The target was the N-terminal region of the initiation factor eIF-2B alpha subunit 1, annotated after the *Aquifex aeolicus* protein and taken from *Sulfurihydrogenibium azorense*.

Target sequence: MQIKTHLKIDNSLSGYPLSIEEGKTATVKLITDQRMVADEKGLIHGGFIFSAADYCAMITVNHPNVVLGSSEVKFLKPLKLGQNAIFQSQVLSQEGKKVMVKVVGYIEDTNGQFFEGMFKCYILDKHVLE

Starting nanobody, numbered sequentially along its chain: QVQLQESGGGLVQAGGSLRLSCAASGRLDDLLAMGWFRQAPGKEREFVATVFWNNGYTVYADFVKGRFTLSRDNAKNMVYLQMNSLKPEDTAVYYCGARDILESPDPNGFANYWGQGTQVTVSS

In silico complex, binder last:
């Protein structure tokens, strides 16, 4: 598993890559912790869920110059502190530099789907900041 | 459409072993995952073990860690559940379930397609 993008990501915040098949699929595990909690009931902020799903999509494309252009996501069930999540991606299509990636998220111990998203990714000719 | 056929259930004494098999057929191009779920009388269906089809990543429920092993045969579109150290509380109907990435799952988020189930009975 060689990751070529997002090399400075903090895996403790945005998930740990478990496997990658470049251009096809990837699996990312999010381990929840106190930094991600949105309220006193232990609800995990959707931004961290999105971050792990996006990371899963980015390493699926796995190009040094990949960027996310847009996404449409659904939060189907809450995630709470103490639960872990598994994100699984699949490339649905690629048309030149545009890659459509579907990502689904499952609560690990129950295997119930709690997230899904469509990620429109672009492979740029050079790094987006250049 | 995906069809699933389970086999391997039966009666076994506590401490014994069984191997469940599930054969998948039909349109498998968008298969995300296949796995095993179980339902005891009067209880809701619960997750046992699932494998993600494209990369082989496998997830187990906490109650089966170390006792059950899920494996797959990609060439035959089969998944297997090796169940060791069986306990009377493992008694249930075991269902093979499959998840298609493009379609909405059942209300629990488990699967789009189900087999008919195979009975596992563990006696004292």
């Amino acid at each position: 598993m060689q990751i070529k993008t997002h090399l400075k990501i903090d895996n403790s915040l945005s998930g740990y890559p478990l496997s990658i098949e470049e251009g096809k699929t990837a699996t990312v595990k999010l381990i929840t912790d106190q930094r991600m909690v949105a309220d006193e009931k232990g609800l995990i902020h959707g931004g961290f869920i999105f971050s792990a799903a996006d990371y899963c999509a980015m390493i699926t494309v796995n190009h040094p110059n990949v960027v996310l252009g847009s996404s449409e996501v659904k939060f189907l069930k809450p995630l709470k502190l103490g639960q872990n999540a598994i994100f699984q991606s699949q490339v649905l299509s690629q048309e030149g530099k545009k890659v459509m990636v579907k990502v689904v998220g499952y609560i690990e111990d129950t295997n119930g789907q709690f997230f899904e998203g469509m990620f429109k990714c672009y492979i740029l000719d050079k790094h987006v900041l250049e | 459409q995906v069809q699933l056929q389970e086999s391997g259930g039966g009666l076994v004494q506590a401490g014994g072993s069984l191997r469940l098999s599930c054969a998948a057929s039909g349109r498998l191009d968008d298969l995300l995952a296949m796995g095993w779920f179980r339902q005891a009388p009067g209880k809701e269906r619960e997750f046992v073990a699932t494998v993600f089809w494209n990369n082989g990543y496998t997830v187990y429920a906490d109650f089966v860690k170390g006792r059950f092993t899920l494996s797959r045969d990609n060439a035959k579109n089969m998944v297997y559940l090796q169940m060791n150290s069986l306990k009377p509380e493992d008694t249930a109907v075991y269902y093979c379930g499959a998840r298609d990435i493009l379609e909405s799952p059942d209300p629990n988020g488990f699967a789009n397609y189900w087999g008919q189930g195979t009975q596992v009975t563990v006696s004292s």

All structures and binding outcomes were computed, and none was tested by experiment.

## Design 1

The first design changed binder aspartate 29 to glutamate, tyrosine 57 to valine and leucine 102 to proline. Asp29 had grazed target Gln90, Tyr57 in CDR2 had rested on target Leu18, Thr27 and Ile86, and Leu102 had met target Leu92. The variant was predicted to be a far worse binder than the starting nanobody, which remained the current lead. No reliable pose emerged, perhaps because valine could not cover the surface spanned by the ring.

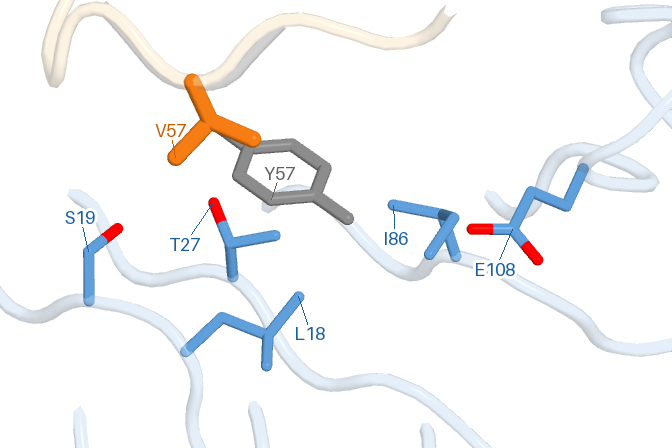
Tyrosine 57 to valine, overlaid on the earlier pose near target Leu18, Thr27 and Ile86, with the old side chain gray, the new orange and the target blue. Throughout, dashed lines are the polar contacts of just the one model drawn; the text follows the consensus of the predictions, so the two can differ.

## Design 2

Binder substitutions followed from leucine 31 to phenylalanine, threonine 50 to serine and asparagine 108 to tyrosine. Leu31 had brushed target Gln90, Thr50 had hydrogen-bonded to target Asn111, and Asn108 had formed a backbone hydrogen bond with target Lys77. There was reason to expect much weaker binding than with the current lead. Without a dependable complex, no single cause could be identified.

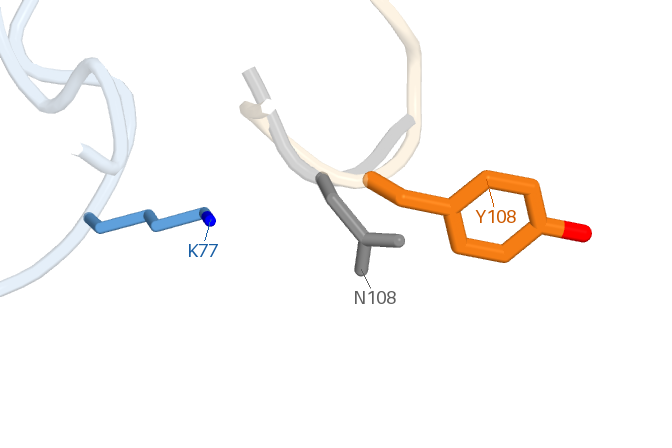
Asparagine 108 to tyrosine beside target Lys77.

## Design 3

This design changed leucine 32 to phenylalanine, arginine 99 to glutamine and proline 105 to glycine. Leu32 in CDR1 had lain against target Val104 and Tyr106. In CDR3, Arg99 had hydrogen-bonded to target Tyr106 and Gln113, and Pro105 had skimmed the latter. The variant was modelled to bind far more strongly and became the current lead.

Phe32 kept the leucine's partners and also reached target Gln88 and Gln90, while Gln99 preserved the hydrogen bonds and packed against target Tyr106. Gly105 made only glancing contact. Elsewhere, binder Asn54 gained hydrogen bonds to target Thr25 and Gln88, and binder Ser104 to target Glu116, although some other contacts lapsed. Broader coverage of the target's strands by the flat ring plausibly helped, but its contribution was not isolated.

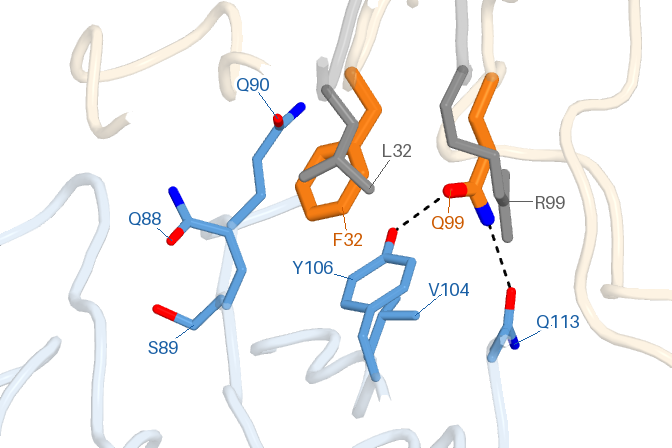
Leucine 32 to phenylalanine and arginine 99 to glutamine among target Gln88, Gln90, Val104, Tyr106 and Gln113.

## Design 4

Next came asparagine 54 to leucine and glycine 109 to serine. Asn54 had hydrogen-bonded to target Thr25, Gln88, Gln90 and the Ser89 backbone, whereas Gly109 had lightly touched target Asn111 to Gln113. The variant was predicted to be a better binder and replaced the current lead.

Leu54 packed against target Lys24, Thr25 and Gln90. Ser109 stayed peripheral, but neighboring binder Phe110 gained a backbone hydrogen bond with target Asn111. The nonpolar portions of polar side chains can support a leucine, so this packing, the new bond, or both may have outweighed the lost hydrogen bonds.

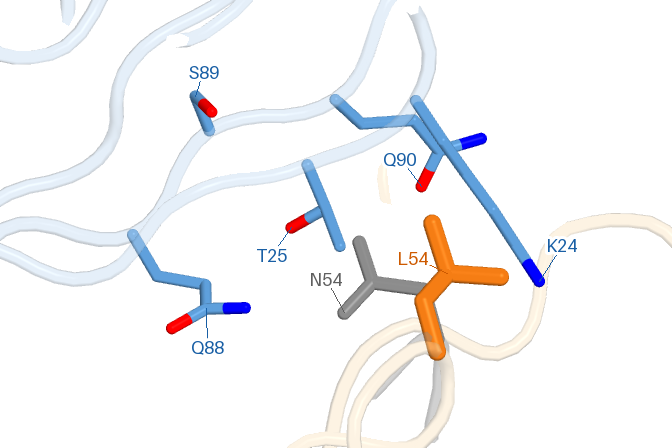
Asparagine 54 to leucine near target Lys24, Thr25, Gln88 and Gln90.

## Design 5

The substitutions were phenylalanine 32 to tryptophan, tyrosine 57 to alanine and phenylalanine 110 to leucine. Phe32 had covered target Gln88, Gln90, Val104 and Tyr106; Tyr57, target Leu18 and Thr27; and Phe110, target Tyr106 and Asn111. There was reason to expect far weaker binding, and the current lead stood. No credible pose was found. Tryptophan may have crowded its site, while the smaller residues may have left gaps.

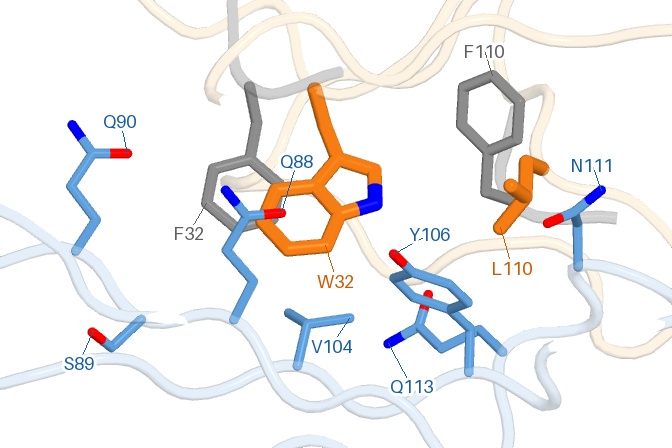
Phenylalanine 32 to tryptophan and phenylalanine 110 to leucine near target Gln88, Val104, Tyr106 and Asn111.

## Design 6

This design combined asparagine 55 to valine, serine 104 to aspartate and phenylalanine 110 to tyrosine. Asn55 had hydrogen-bonded to target Thr27 and Gln88, Ser104 to target Glu116, and the Phe110 backbone to target Asn111. The variant was computed to bind far less strongly than the current lead and was dropped. Its placement was uncertain, but valine lacks a hydrogen-bonding side chain, and aspartate might have been repelled by the target glutamate.

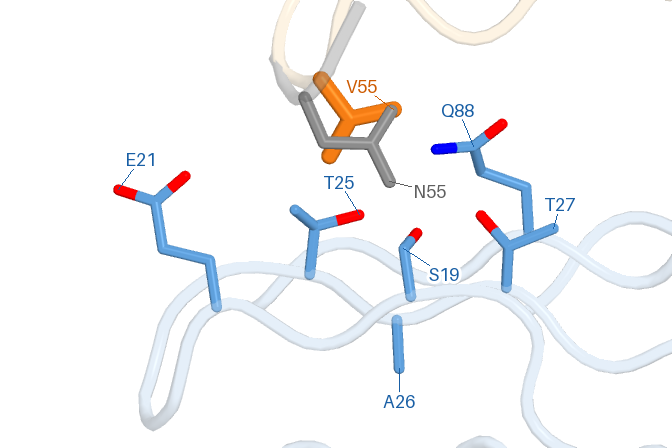
Asparagine 55 to valine near target Ser19, Glu21, Thr25, Thr27 and Gln88.

## Design 7

Here the changes were phenylalanine 52 to tyrosine, leucine 102 to glutamine and serine 104 to arginine. Phe52 had sat against target Ile86, Gln88 and Tyr106, Leu102 had grazed target Lys102, and Ser104 had bonded to target Glu116. The variant was a far worse predicted binder than the current lead and was discarded. No trustworthy pose was available to explain this, and the possibility of pairing arginine with the target glutamate did not rescue the combination.

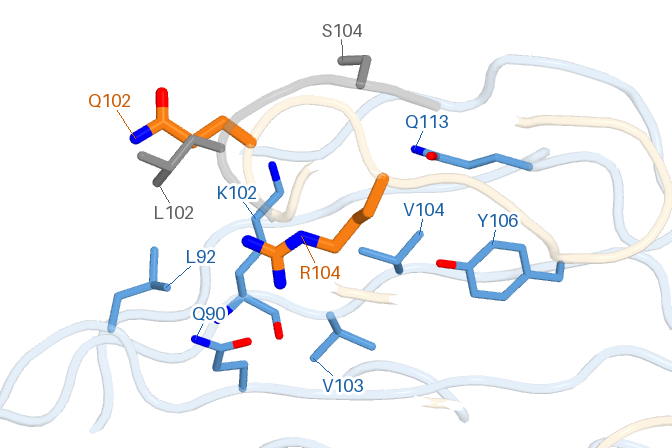
Serine 104 to arginine and leucine 102 to glutamine, overlaid on the earlier pose near target Leu92, Lys102 and Gln113.

## Design 8

Within CDR3, glutamate 103 was changed to isoleucine, phenylalanine 110 to tyrosine and asparagine 112 to histidine. Glu103 had brushed target Lys102, Phe110 had engaged target Tyr106 and Asn111, and Asn112 had no persistent partner. There was reason to expect stronger binding, and the variant became the current lead.

Tyr110 settled on target Asn111 and Gly112, while Ile103 and His112 made little or no contact. Binder framework residues Phe47 and Asp62 gained contacts with target Asp109, and binder Val59 with target Glu108. Several hydrogen bonds disappeared, including that of binder Ser104. Closer seating on this target loop may have compensated, and the result suggested that Tyr110 had not by itself undermined design 6.

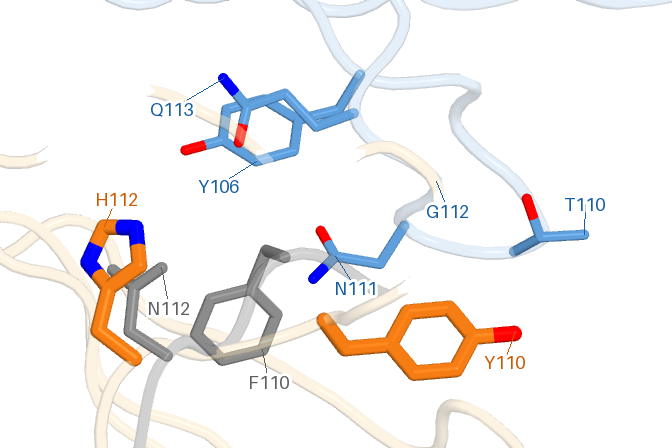
Phenylalanine 110 to tyrosine and asparagine 112 to histidine near target Tyr106, Asn111 and Gly112.

## Design 9

This design changed leucine 28 to threonine, aspartate 29 to serine and tyrosine 57 to phenylalanine. Only Tyr57 had lasting contacts, with target Leu18 and Thr27. The variant was modelled to bind about as strongly as the current lead, which was retained. Phe57 kept the same partners and the CDR1 positions stayed free, suggesting that the ring mattered more than its hydroxyl.

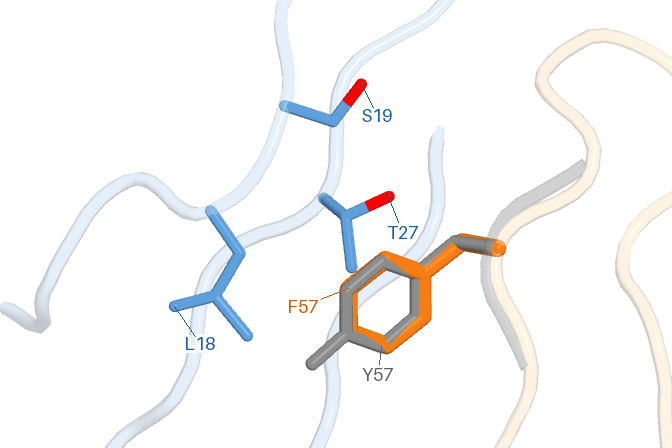
Tyrosine 57 to phenylalanine beside target Leu18, Ser19 and Thr27.

## Design 10

The substitutions were phenylalanine 32 to leucine, phenylalanine 52 to leucine and tyrosine 110 to asparagine. The phenylalanines had shared target Gln88 and Tyr106, and Tyr110 had rested on target Asn111 and Gly112. The variant was predicted to be a much poorer binder, leaving the current lead unchanged. It had no convincing pose. Since Leu32 had supported one in the starting nanobody, the other substitutions or the combined loss of aromatic surface probably contributed.

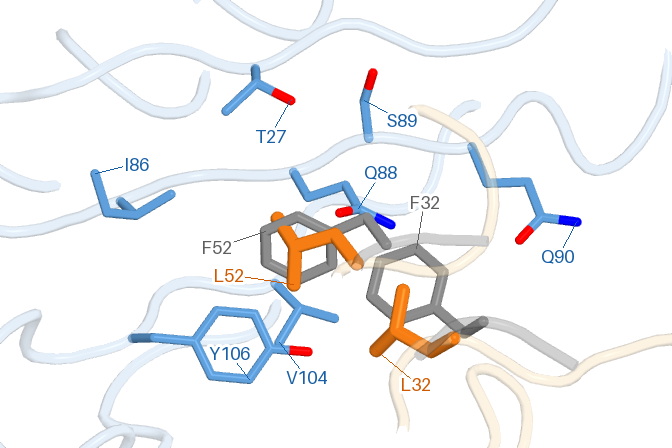
Phenylalanine 32 to leucine and phenylalanine 52 to leucine near target Ile86, Gln88, Val104 and Tyr106.

## Design 11

Phenylalanine 32 to tyrosine was paired with tyrosine 57 to serine. The former residue had spanned target Gln88, Gln90, Val104 and Tyr106, and the latter target Leu18 and Thr27. Binding was expected to be far weaker, so the current lead was kept. No reliable complex formed. Burying a hydroxyl at position 32 may have been costly, but losing the ring at 57 could also have sufficed, consistent with designs 1 and 5.

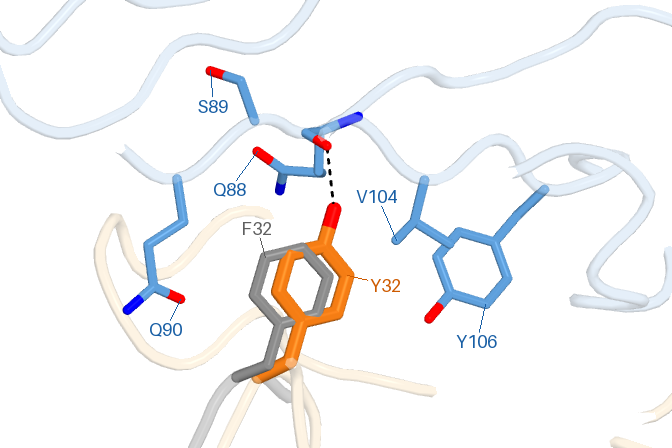
Phenylalanine 32 to tyrosine among target Gln88, Gln90, Val104 and Tyr106.

## Design 12

This design changed phenylalanine 32 to leucine, asparagine 55 to valine and isoleucine 101 to glutamate. Phe32 had occupied its site by target Val104 and Tyr106, and Asn55 had hydrogen-bonded to target Ser19, Thr27 and Gln88. Ile101 had packed against target Gln90, Leu92 and Lys102, with a backbone hydrogen bond to the last. The variant was computed to bind far less strongly than the current lead and was set aside.

Leu32 made only a backbone hydrogen bond with target Gln88, Val55 lay against target Leu18 and Ser19, and Glu101 scarcely reached target Gln90. Binder Tyr57 found additional partners, but binder Leu54 lost its packing. The interface appeared to have shifted, possibly because both nonpolar anchors and polar links were removed.

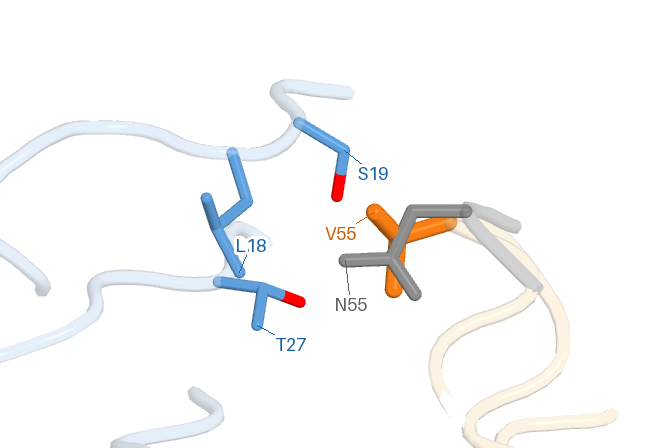
Asparagine 55 to valine near target Leu18, Ser19 and Thr27, with the old binder overlaid on the new pose.

## Design 13

In CDR2, phenylalanine 52 was changed to tryptophan and leucine 54 to arginine. Phe52 had contacted target Ile86, Gln88 and Tyr106, and Leu54 target Thr25 and Gln90. The variant was predicted to be a far worse binder and did not displace the current lead. No pose was well supported. The larger ring may not have fitted, or arginine may have been disfavored near target Lys24.

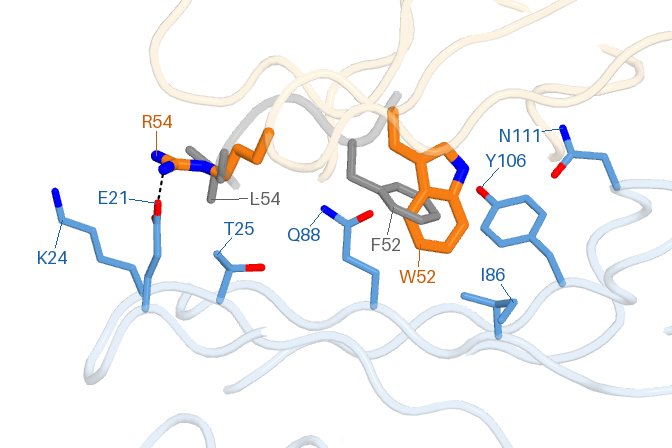
Phenylalanine 52 to tryptophan and leucine 54 to arginine near target Lys24, Thr25, Ile86 and Tyr106.

## Design 14

The changes were phenylalanine 52 to tyrosine, leucine 102 to valine and tyrosine 110 to methionine. These residues had packed, respectively, on target Ile86, Gln88 and Tyr106; on target Leu92; and on target Asn111 and Gly112. There was reason to expect much weaker binding, and the current lead remained.

Tyr52 hydrogen-bonded to target Asn111 but left Ile86, Val102 lost target Leu92, and Met110 had no stable partner. Binder Thr50 and Ser104 regained hydrogen bonds, which apparently could not offset the lost packing.

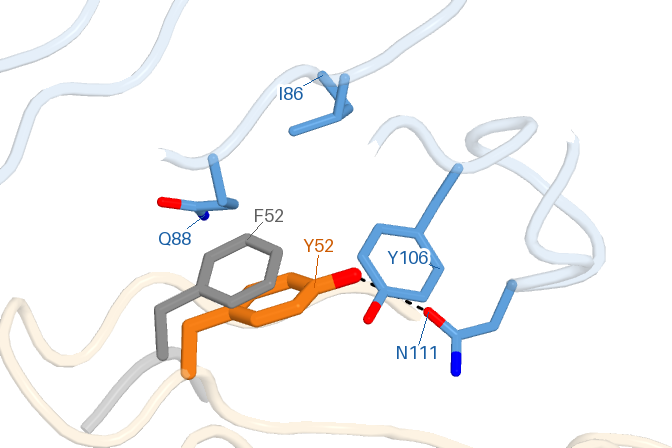
Phenylalanine 52 to tyrosine near target Ile86, Gln88, Tyr106 and Asn111.

## Design 15

This design changed phenylalanine 32 to glutamate and phenylalanine 52 to asparagine. Together the rings had covered target Ile86, Gln88, Gln90, Val104 and Tyr106. The variant was modelled to bind far less strongly than the current lead and was not kept. It yielded no dependable pose, probably because smaller polar side chains suited this partly hydrophobic surface poorly.

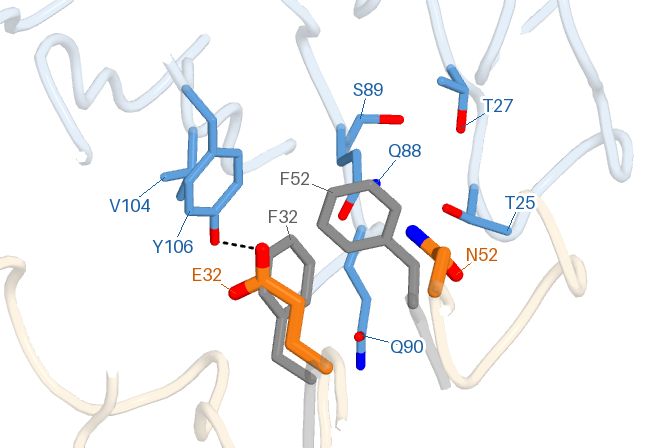
Phenylalanine 32 to glutamate and phenylalanine 52 to asparagine near target Gln88, Gln90, Val104 and Tyr106.

## Requirements of the target

Design 8, which also carried the substitutions of designs 3 and 4, was the best overall. Its interface was modelled with confidence, and its predicted binding far exceeded that of the starting nanobody.

Final sequence: QVQLQESGGGLVQAGGSLRLSCAASGRLDDLFAMGWFRQAPGKEREFVATVFWLNGYTVYADFVKGRFTLSRDNAKNMVYLQMNSLKPEDTAVYYCGAQDILISGDPNSYAHYWGQGTQVTVSS

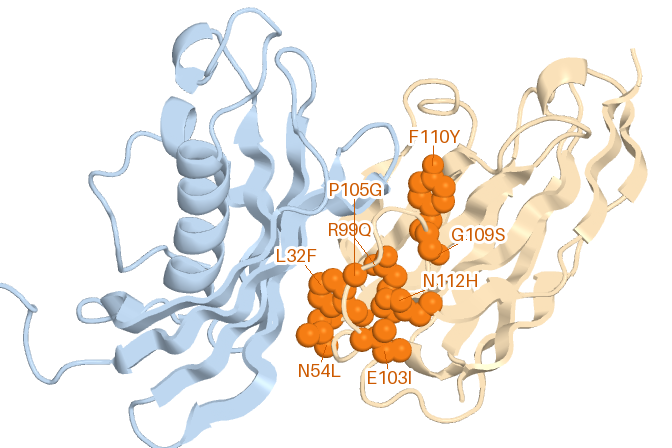
The final complex, with the target pale blue, the binder pale orange and side chains differing from the start as orange spheres.

The predictions favored phenylalanine at binder positions 32 and 52, covering the target strands around Ile86, Gln88, Val104 and Tyr106. They also favored tyrosine or phenylalanine at 57, over target Leu18 and Thr27, and an aromatic ring at 110, beside target Asn111. Aliphatic side chains suited binder position 54, against target Thr25 and Gln90, and positions 101 and 102, against target Leu92. Neutral amides supplied hydrogen bonds, from binder Asn55 to target Ser19, Thr27 and Gln88, and from binder Gln99 to target Tyr106.

Because substitutions were always made in groups, these preferences remained inferences. The predictions argued against replacing either central phenylalanine, removing the rings at 57 or 110, putting valine at 55, placing charges at 54 or 101, or giving up close packing for additional hydrogen bonds.